Nanobody mutations against a T9SS type A sorting domain-containing protein

The target is a T9SS type A sorting domain-containing protein from Flavobacterium sp.

Target sequence, numbered from its first residue: DTWNTEFVAALSNENFAFTNFNFYPNPVKDNLKISNNSVIDSVEILSLLGQKMIAKNVNSLETEISLSELSSGIYFVKVSSLGLEKVLKIVKE

Starting nanobody, numbered sequentially from its first residue: QVQLQESGGGLVQPGGSLRLSCAASGSVSSIYLTGWYRQPPGKQREWVATITDDSTLNYADSVKGRFAISRDNAKNTVYLQMNDLKPEDTAVYYCNALSGYGRSWGQGTQVTVSS

Backbone model:
Amino acid sequence: DTWNTEFVAALSNENFAFTNFNFYPNPVKDNLKISNNSVIDSVEILSLLGQKMIAKNVNSLETEISLSELSSGIYFVKVSSLGLEKVLKIVKE
Amino acid sequence: QVQLQESGGGLVQPGGSLRLSCAASGSVSSIYLTGWYRQPPGKQREWVATITDDSTLNYADSVKGRFAISRDNAKNTVYLQMNDLKPEDTAVYYCNALSGYGRSWGQGTQVTVSS
Repeated sequence: DTWNTEFVAALSNENFAFTNFNFYPNPVKDNLKISNNSVIDSVEILSLLGQKMIAKNVNSLETEISLSELSSGIYFVKVSSLGLEKVLKIVKE
Repeated sequence: QVQLQESGGGLVQPGGSLRLSCAASGSVSSIYLTGWYRQPPGKQREWVATITDDSTLNYADSVKGRFAISRDNAKNTVYLQMNDLKPEDTAVYYCNALSGYGRSWGQGTQVTVSS
């Protein structure tokens, strides 16, 4: 099977901004810790429906986001760095 | 990235119906959810409906029972069937996708409901 060029290009873009990107814990009870080798511009927590629940301007290599006000369930974390975005699924307990 | 193209908007009388389409291209296998938002004249953009990659459907209270979101995976297209349209449904309707590469928006399609 041959990968199409668009898929390969998308993988290359992801590596550009999000090297050694980490977040924990997952599942998370109260506080989510996020780190990256490039400056994190901002973090947003989105509902399962894609609605913005929490937004934080970061401008640092690390941050901690409180999820204590959110109900249990699945959320998305959108992280911006160097003009690029990364979205991950997390579980809130 | 994901590119989105809406179609199907138009002028319709109250009580009428329209079906909006949102064709997705690009990195479509990475899409977590697709939805519809709308921006009424002079107001902020508001959420209308969402369909997740596992086909869970959700609607804003103002459209429940009148609108239906669906997806045709073979065509990479999400639809919004709008029935019993009212003047307050007048807005530019935007398709939106949340993927592993972030959020993508279409250019919008105008829906006008007037007597």

Structures and binding effects alike were computed by a model; nothing here was measured in the laboratory.

1. The first candidate carried three CDR3 mutations, L98Y, G100R and G102K, and was predicted to diminish binding strongly, so the starting design remained the running best. In that design, the binder's Leu98 sat against the target's Leu46, Phe76 and Val87, Gly100 paired backbone to backbone with target Val87, and Gly102 lightly approached target Glu85 and Val87. The model could not place the new side chains with confidence. A larger, more polar tyrosine probably suits that greasy patch less well than leucine, but the three effects cannot be separated.

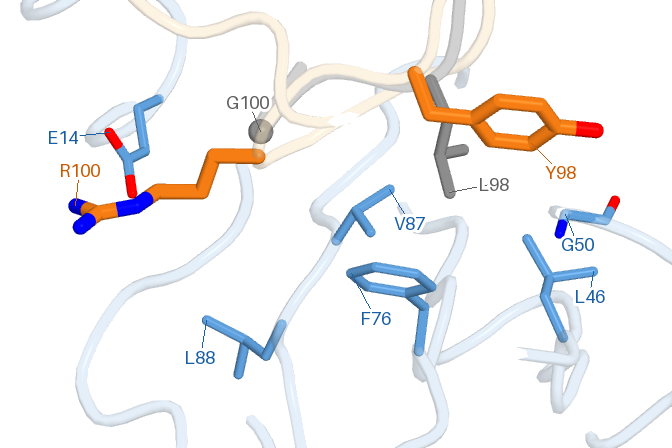
Close-up of L98Y and G100R on the earlier design's pose, old side chains gray and new ones orange, with target residues including Leu46, Phe76 and Val87 in blue. Dashes in these pictures mark polar contacts in a single prediction; a bond that most other predictions lack is treated as absent in the text.

2. Y32L in CDR1 and T52M in CDR2 came next, and together they were predicted to be very harmful; neither was kept. Binder Tyr32 had covered target Phe76, Val87 and Lys89, and its side chain hydrogen-bonded to the backbone of Val87. Thr52 had no steady contact with the target. No reliable placement emerged for either replacement. Loss of the aromatic ring at position 32 is a plausible cause, though T52M may have contributed.

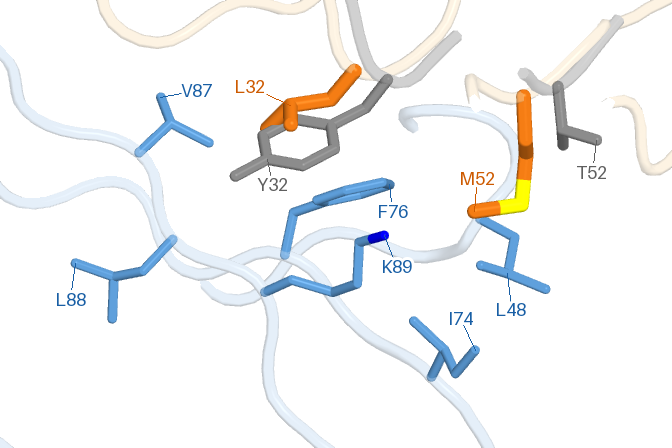
Close-up of Y32L and T52M, with target residues including Phe76, Val87 and Lys89.

3. A candidate with S27R in CDR1, N58L in CDR2 and G102D in CDR3 was predicted to diminish binding strongly, leaving the starting design in place. Binder Ser27 had made only slight contact with target Glu6, Asn58 had rested on target Leu49, and Gly102 had lain near target Glu85 and Val87. The modelled interface was again too uncertain to show new contacts. Aspartate would bring negative charge near Glu85, a possible penalty. Yet lysine at this position had also appeared in a poor candidate, so charge may not be the whole story.

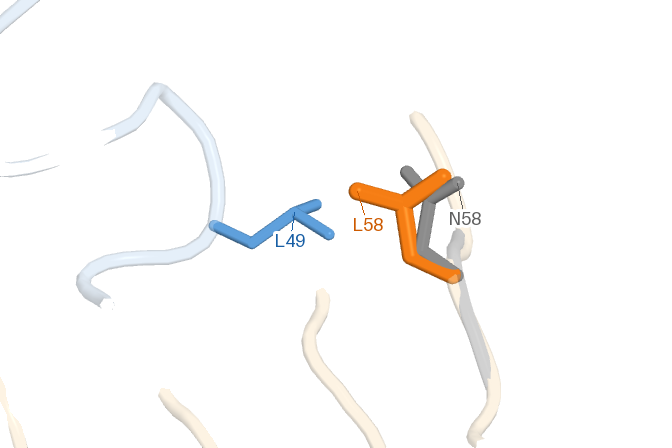
Close-up of N58L on the earlier design's pose, with target Leu49.

4. Three more CDR3 mutations, S99A, Y101F and R103L, were predicted to be harmful as a set, and the running best did not change. Binder Ser99 had only brushed target Val87, while Tyr101 had packed against target Glu14. Arg103 had lain on target Gly50, with its side chain hydrogen-bonded to that residue's backbone. The new arrangement could not be trusted in detail. Leucine's side chain cannot make such a hydrogen bond, which may explain part of the loss, but the set does not isolate R103L.

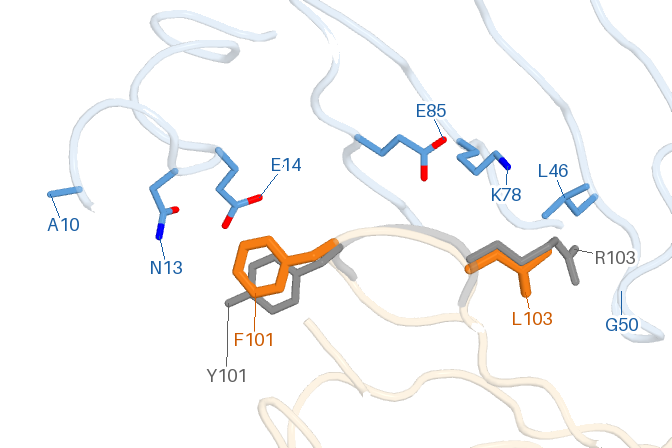
Close-up of Y101F and R103L, with target residues including Glu14, Gly50, Lys78 and Glu85.

5. G100A and Y101F, both in CDR3, were predicted to boost binding, and this candidate became the running best. Binder Ala100 kept the backbone-to-backbone hydrogen bond with target Val87 that Gly100 had made. Phe101 touched target Glu14 and Glu85 only lightly, where Tyr101 had packed more firmly on Glu14. The contacts therefore do not account for the gain, nor do they show which mutation produced it.

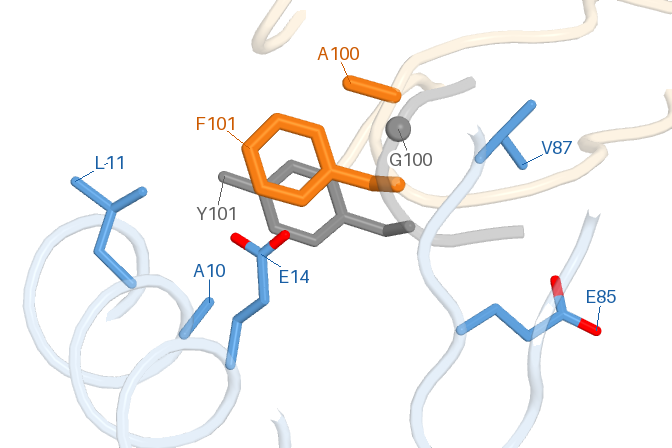
Close-up of G100A and Y101F, with target residues including Glu14, Glu85 and Val87.

6. On that background, Y32F in CDR1 was combined with L98I and F101Y in CDR3. The trio was predicted to diminish binding and was set aside. Binder Phe32 stayed on target Phe76 and Val87 but lost Lys89 and the hydrogen bond to the Val87 backbone. Ile98 kept Val87 and met Gly50, giving up Leu46 and Phe76. Tyr101 still made only light contact with Glu14 and Glu85, and binder Tyr37 gained a side-chain hydrogen bond to the Gly50 backbone. Isoleucine's different shape may fit the hydrophobic patch less well, but no single mutation can be blamed.

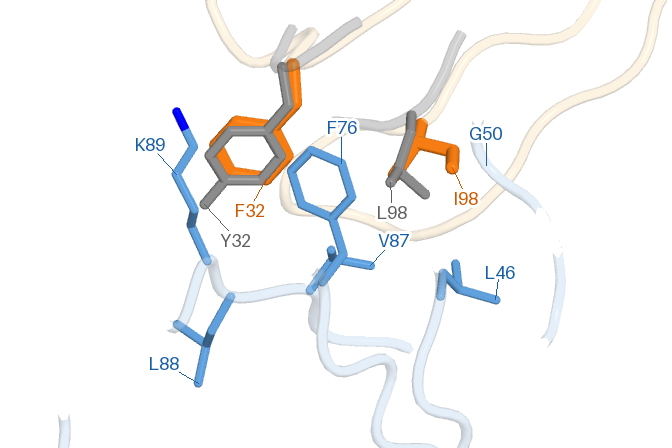
Close-up of Y32F and L98I, with target residues including Leu46, Gly50, Phe76 and Val87.

7. S55G and N58L in CDR2, with F101Y in CDR3, were predicted to be harmful together, so the running best stood. Position 55 had no steady target contact before or after. Binder Leu58 covered target Leu48 as well as Leu49, and Tyr101 lightly touched Asn13 and Glu85. Elsewhere, binder Asp53 gained a salt bridge with target Lys89, Leu33 reached Leu48, and Tyr37 hydrogen-bonded to the Leu49 backbone. Arg103 moved away from the like-charged Lys78 but lost its backbone hydrogen bond to Glu85. These mostly favorable exchanges do not explain the poorer result.

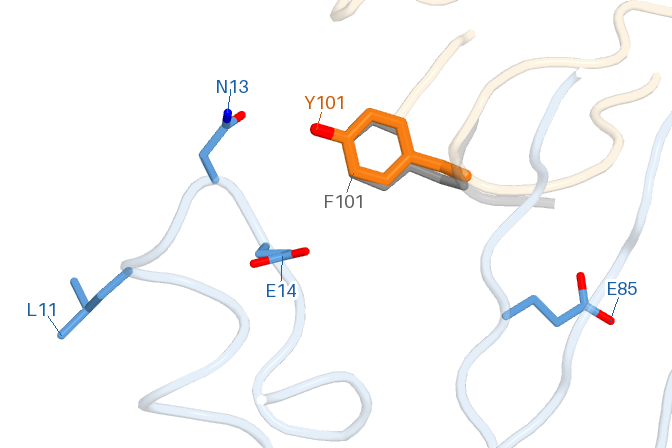
Close-up of F101Y, with target residues including Asn13, Glu14 and Glu85.

8. T50F, a single CDR2 mutation, was predicted to diminish binding and was not carried forward. Binder Thr50 had packed on target Leu49; Phe50 covered both Leu48 and Leu49, and Asp53 gained a salt bridge with Lys89. In exchange, binder Leu98 lost target Leu46, and Arg103 lost its side-chain hydrogen bond to the Gly50 backbone while moving away from Lys78. The bulkier ring perhaps gained local contact at CDR3's expense.

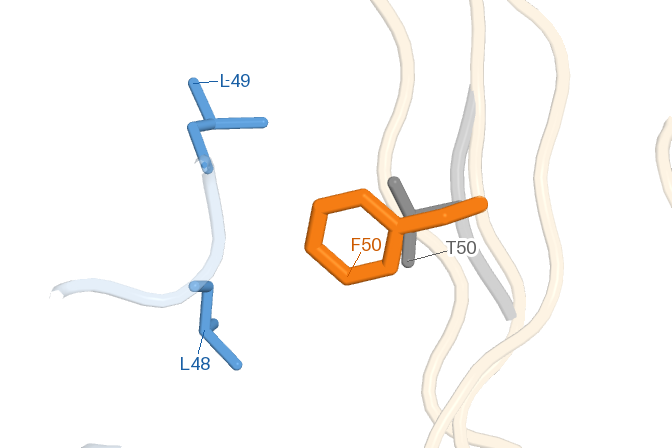
Close-up of T50F, with target residues Leu48 and Leu49.

9. S29D in CDR1 was predicted to be harmless, with binding about level with the running best, which was retained. Neither binder Ser29 nor Asp29 made a steady contact with the target. Binder Gln1 gained a hydrogen bond to target Glu14, but this brought no clear predicted benefit.

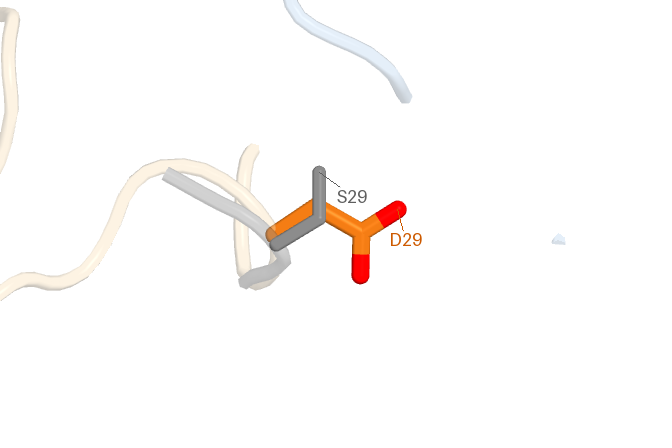
Close-up of S29D, with no target residue close enough to be drawn.

10. S27P and Y32F in CDR1, joined by N58H in CDR2, were predicted to boost binding, and all three entered the running best. Position 27 had no steady target contact before or after. Binder Phe32 kept target Phe76 and Val87 while losing Lys89 and the hydrogen bond to the Val87 backbone. His58 still rested on target Leu49, as Asn58 had. The listed contacts do not explain the improvement, though they suggest that an aromatic ring at position 32 can serve without tyrosine's hydroxyl.

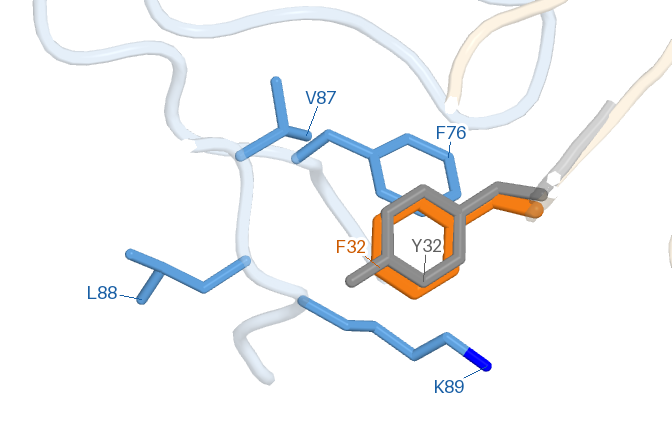
Close-up of Y32F, with target residues including Phe76, Val87 and Lys89.

11. The next candidate combined T50V and D53E in CDR2 with R103E in CDR3; it was predicted to be helpful and became the running best. Binder Val50 remained on target Leu49. Glu53 formed a salt bridge with target Lys89, which Asp53 had only grazed. Arg103 had hydrogen-bonded to the Gly50 backbone while sitting near like-charged Lys78; Glu103 instead formed a salt bridge with Lys78, and its backbone hydrogen-bonded to Glu85. The binder also shifted, bringing Leu33 onto Leu48. Better charge pairing is a reasonable explanation, although the three contributions remain unresolved.

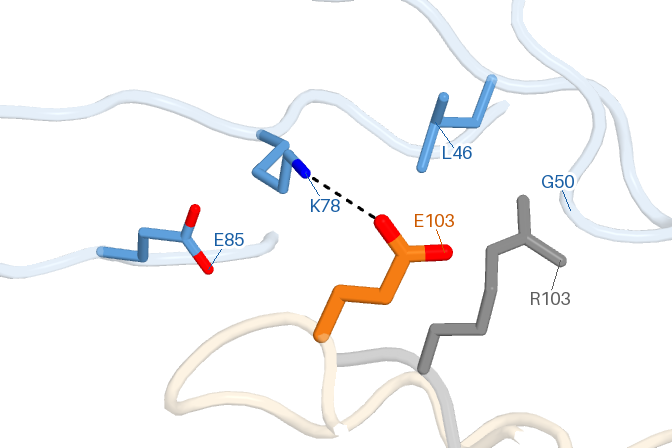
Close-up of R103E, with target residues including Gly50, Lys78 and Glu85.

12. I31P and L33V, both in CDR1, were predicted to diminish binding strongly, and neither was retained. Binder Ile31 had no steady target contact, but Leu33 had packed against target Leu48, Leu49 and Phe76. The model gave no dependable position for the replacements. Valine's smaller side chain may fill this hydrophobic area less completely, but the proline could equally be responsible.

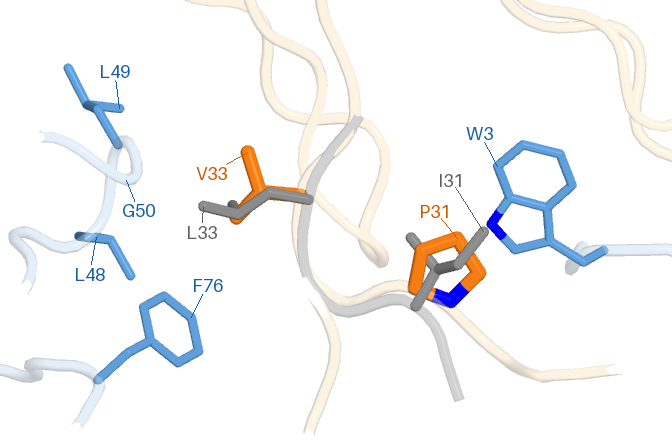
Close-up of I31P and L33V on the earlier design's pose, with target residues including Leu48, Leu49 and Phe76.

13. T34I, alone in CDR1, was predicted to boost binding and was carried forward. Binder Thr34 had made no steady contact, whereas Ile34 packed against target Trp3. Nearby, the backbone of binder Ala74 hydrogen-bonded to target Asn4, and Asn76 also packed on Asn4. Val50 gave up its contact with Leu49. The larger hydrophobic side chain likely suits the tryptophan better than threonine did.

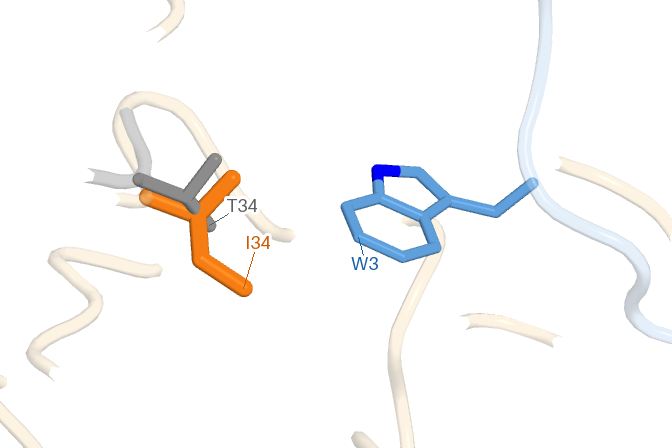
Close-up of T34I, with target Trp3.

14. I34Y in CDR1 and A100W in CDR3 were together predicted to be very harmful, and the running best held. Binder Tyr34 lost target Trp3, as did Val28 and Ile31. Trp100 packed on target Lys86 and Leu88 while keeping its backbone pairing with Val87. The whole binder shifted: Phe32 reached Leu88, Tyr37 hydrogen-bonded to the Leu49 backbone, and Leu33 left Leu48. Tryptophan's bulk may have helped force the shift, but I34Y could also have played a part.

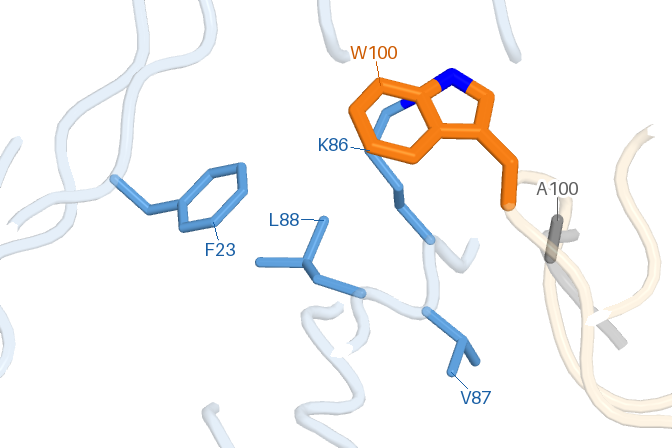
Close-up of A100W, with target residues including Lys86, Val87 and Leu88.

15. V28I, F32V and I34L, all in CDR1, were predicted to diminish binding strongly, so none was kept. Binder Ile28 and Leu34 had no steady contact, where Val28 and Ile34 had packed on target Trp3. Val32 retained Phe76 but lost Val87 and Lys89. Binder Asn73 also lost its packing and side-chain hydrogen bond to Thr2, along with its backbone pairing to Asn4. Removing the aromatic ring at position 32 probably hurt, though the trio does not prove it.

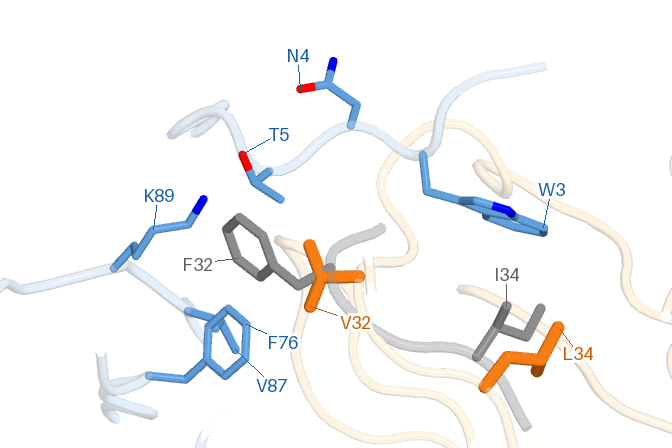
Close-up of F32V and I34L, with target residues including Trp3, Phe76, Val87 and Lys89.

16. S55G in CDR2, now tested alone, was predicted to be harmless; the running best was left as it was. Binder Ser55 had only grazed target Asp1, and Gly55 made no steady contact. That slight touch appears to matter little.

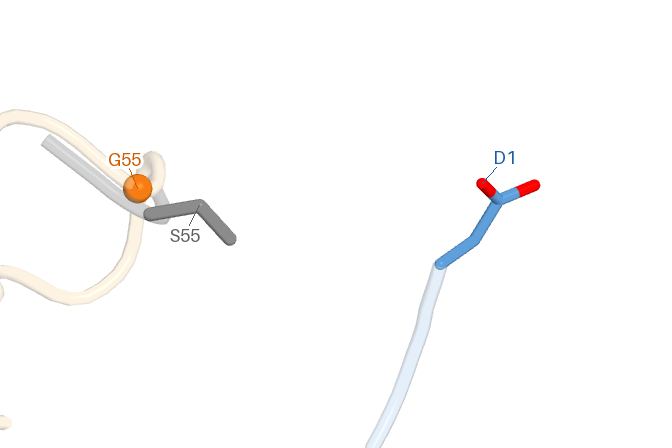
Close-up of S55G, with target Asp1.

17. I34N, a single CDR1 mutation, was predicted to diminish binding and was not adopted. Binder Asn34 lost target Trp3, and Val28, Ile31 and Arg71 lost it too, while Val50 regained Leu49. Polar asparagine is probably a poorer partner for tryptophan than isoleucine.

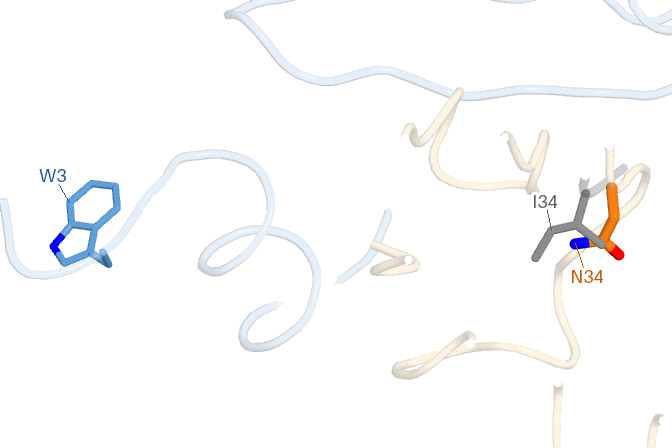
Close-up of I34N, with target Trp3.

The overall best was the candidate from trial 13, predicted to bind far better than the starting design, with a confidently modelled interface.

Final nanobody: QVQLQESGGGLVQPGGSLRLSCAASGPVSSIFLIGWYRQPPGKQREWVAVITEDSTLHYADSVKGRFAISRDNAKNTVYLQMNDLKPEDTAVYYCNALSAFGESWGQGTQVTVSS

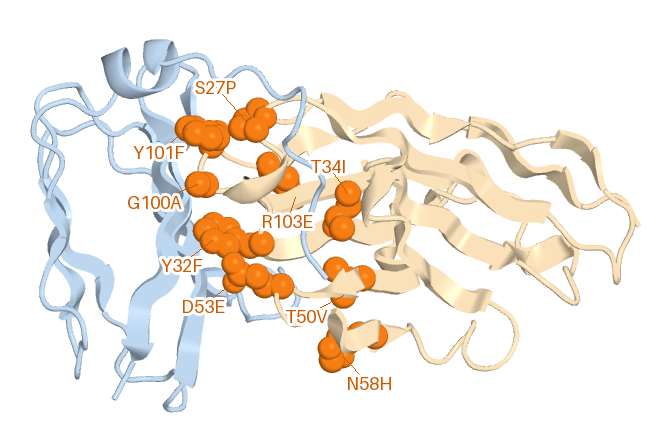
The whole final complex, with the target pale blue, the binder pale orange and the side chains that differ from the start as orange spheres.

The predictions favor a binder that meets this target in three ways. First, hydrophobic contacts carry much of the interface. Binder Leu33 and Leu98 cover target Leu46, Leu48, Leu49 and Phe76, while an aromatic residue at position 32 covers Phe76 and Val87. Replacements at 33 and 98 appeared only in losing combinations, so retaining leucine is sensible but not proven essential. Phenylalanine at 32 appeared in both better and worse sets; leucine and valine appeared only in much worse ones.

Second, target Trp3 favors isoleucine at binder position 34, supported by Val28 and Ile31. The single mutations favor isoleucine over threonine and asparagine; tyrosine and leucine also lost the contact, but in combinations.

Third, target Lys78 and Lys89 invite negative charge, supplied by Glu103 and Glu53, although these arrived together with T50V. Position 100 should stay small, as glycine or alanine, to preserve the backbone pairing with Val87 without crowding; arginine and tryptophan there both came in losing sets. Phenylalanine at 50 is best avoided, and leucine at 58 did poorly in two combinations, whereas histidine belonged to a successful one. Positions 29 and 55 tolerated the single changes tried and offer little obvious leverage.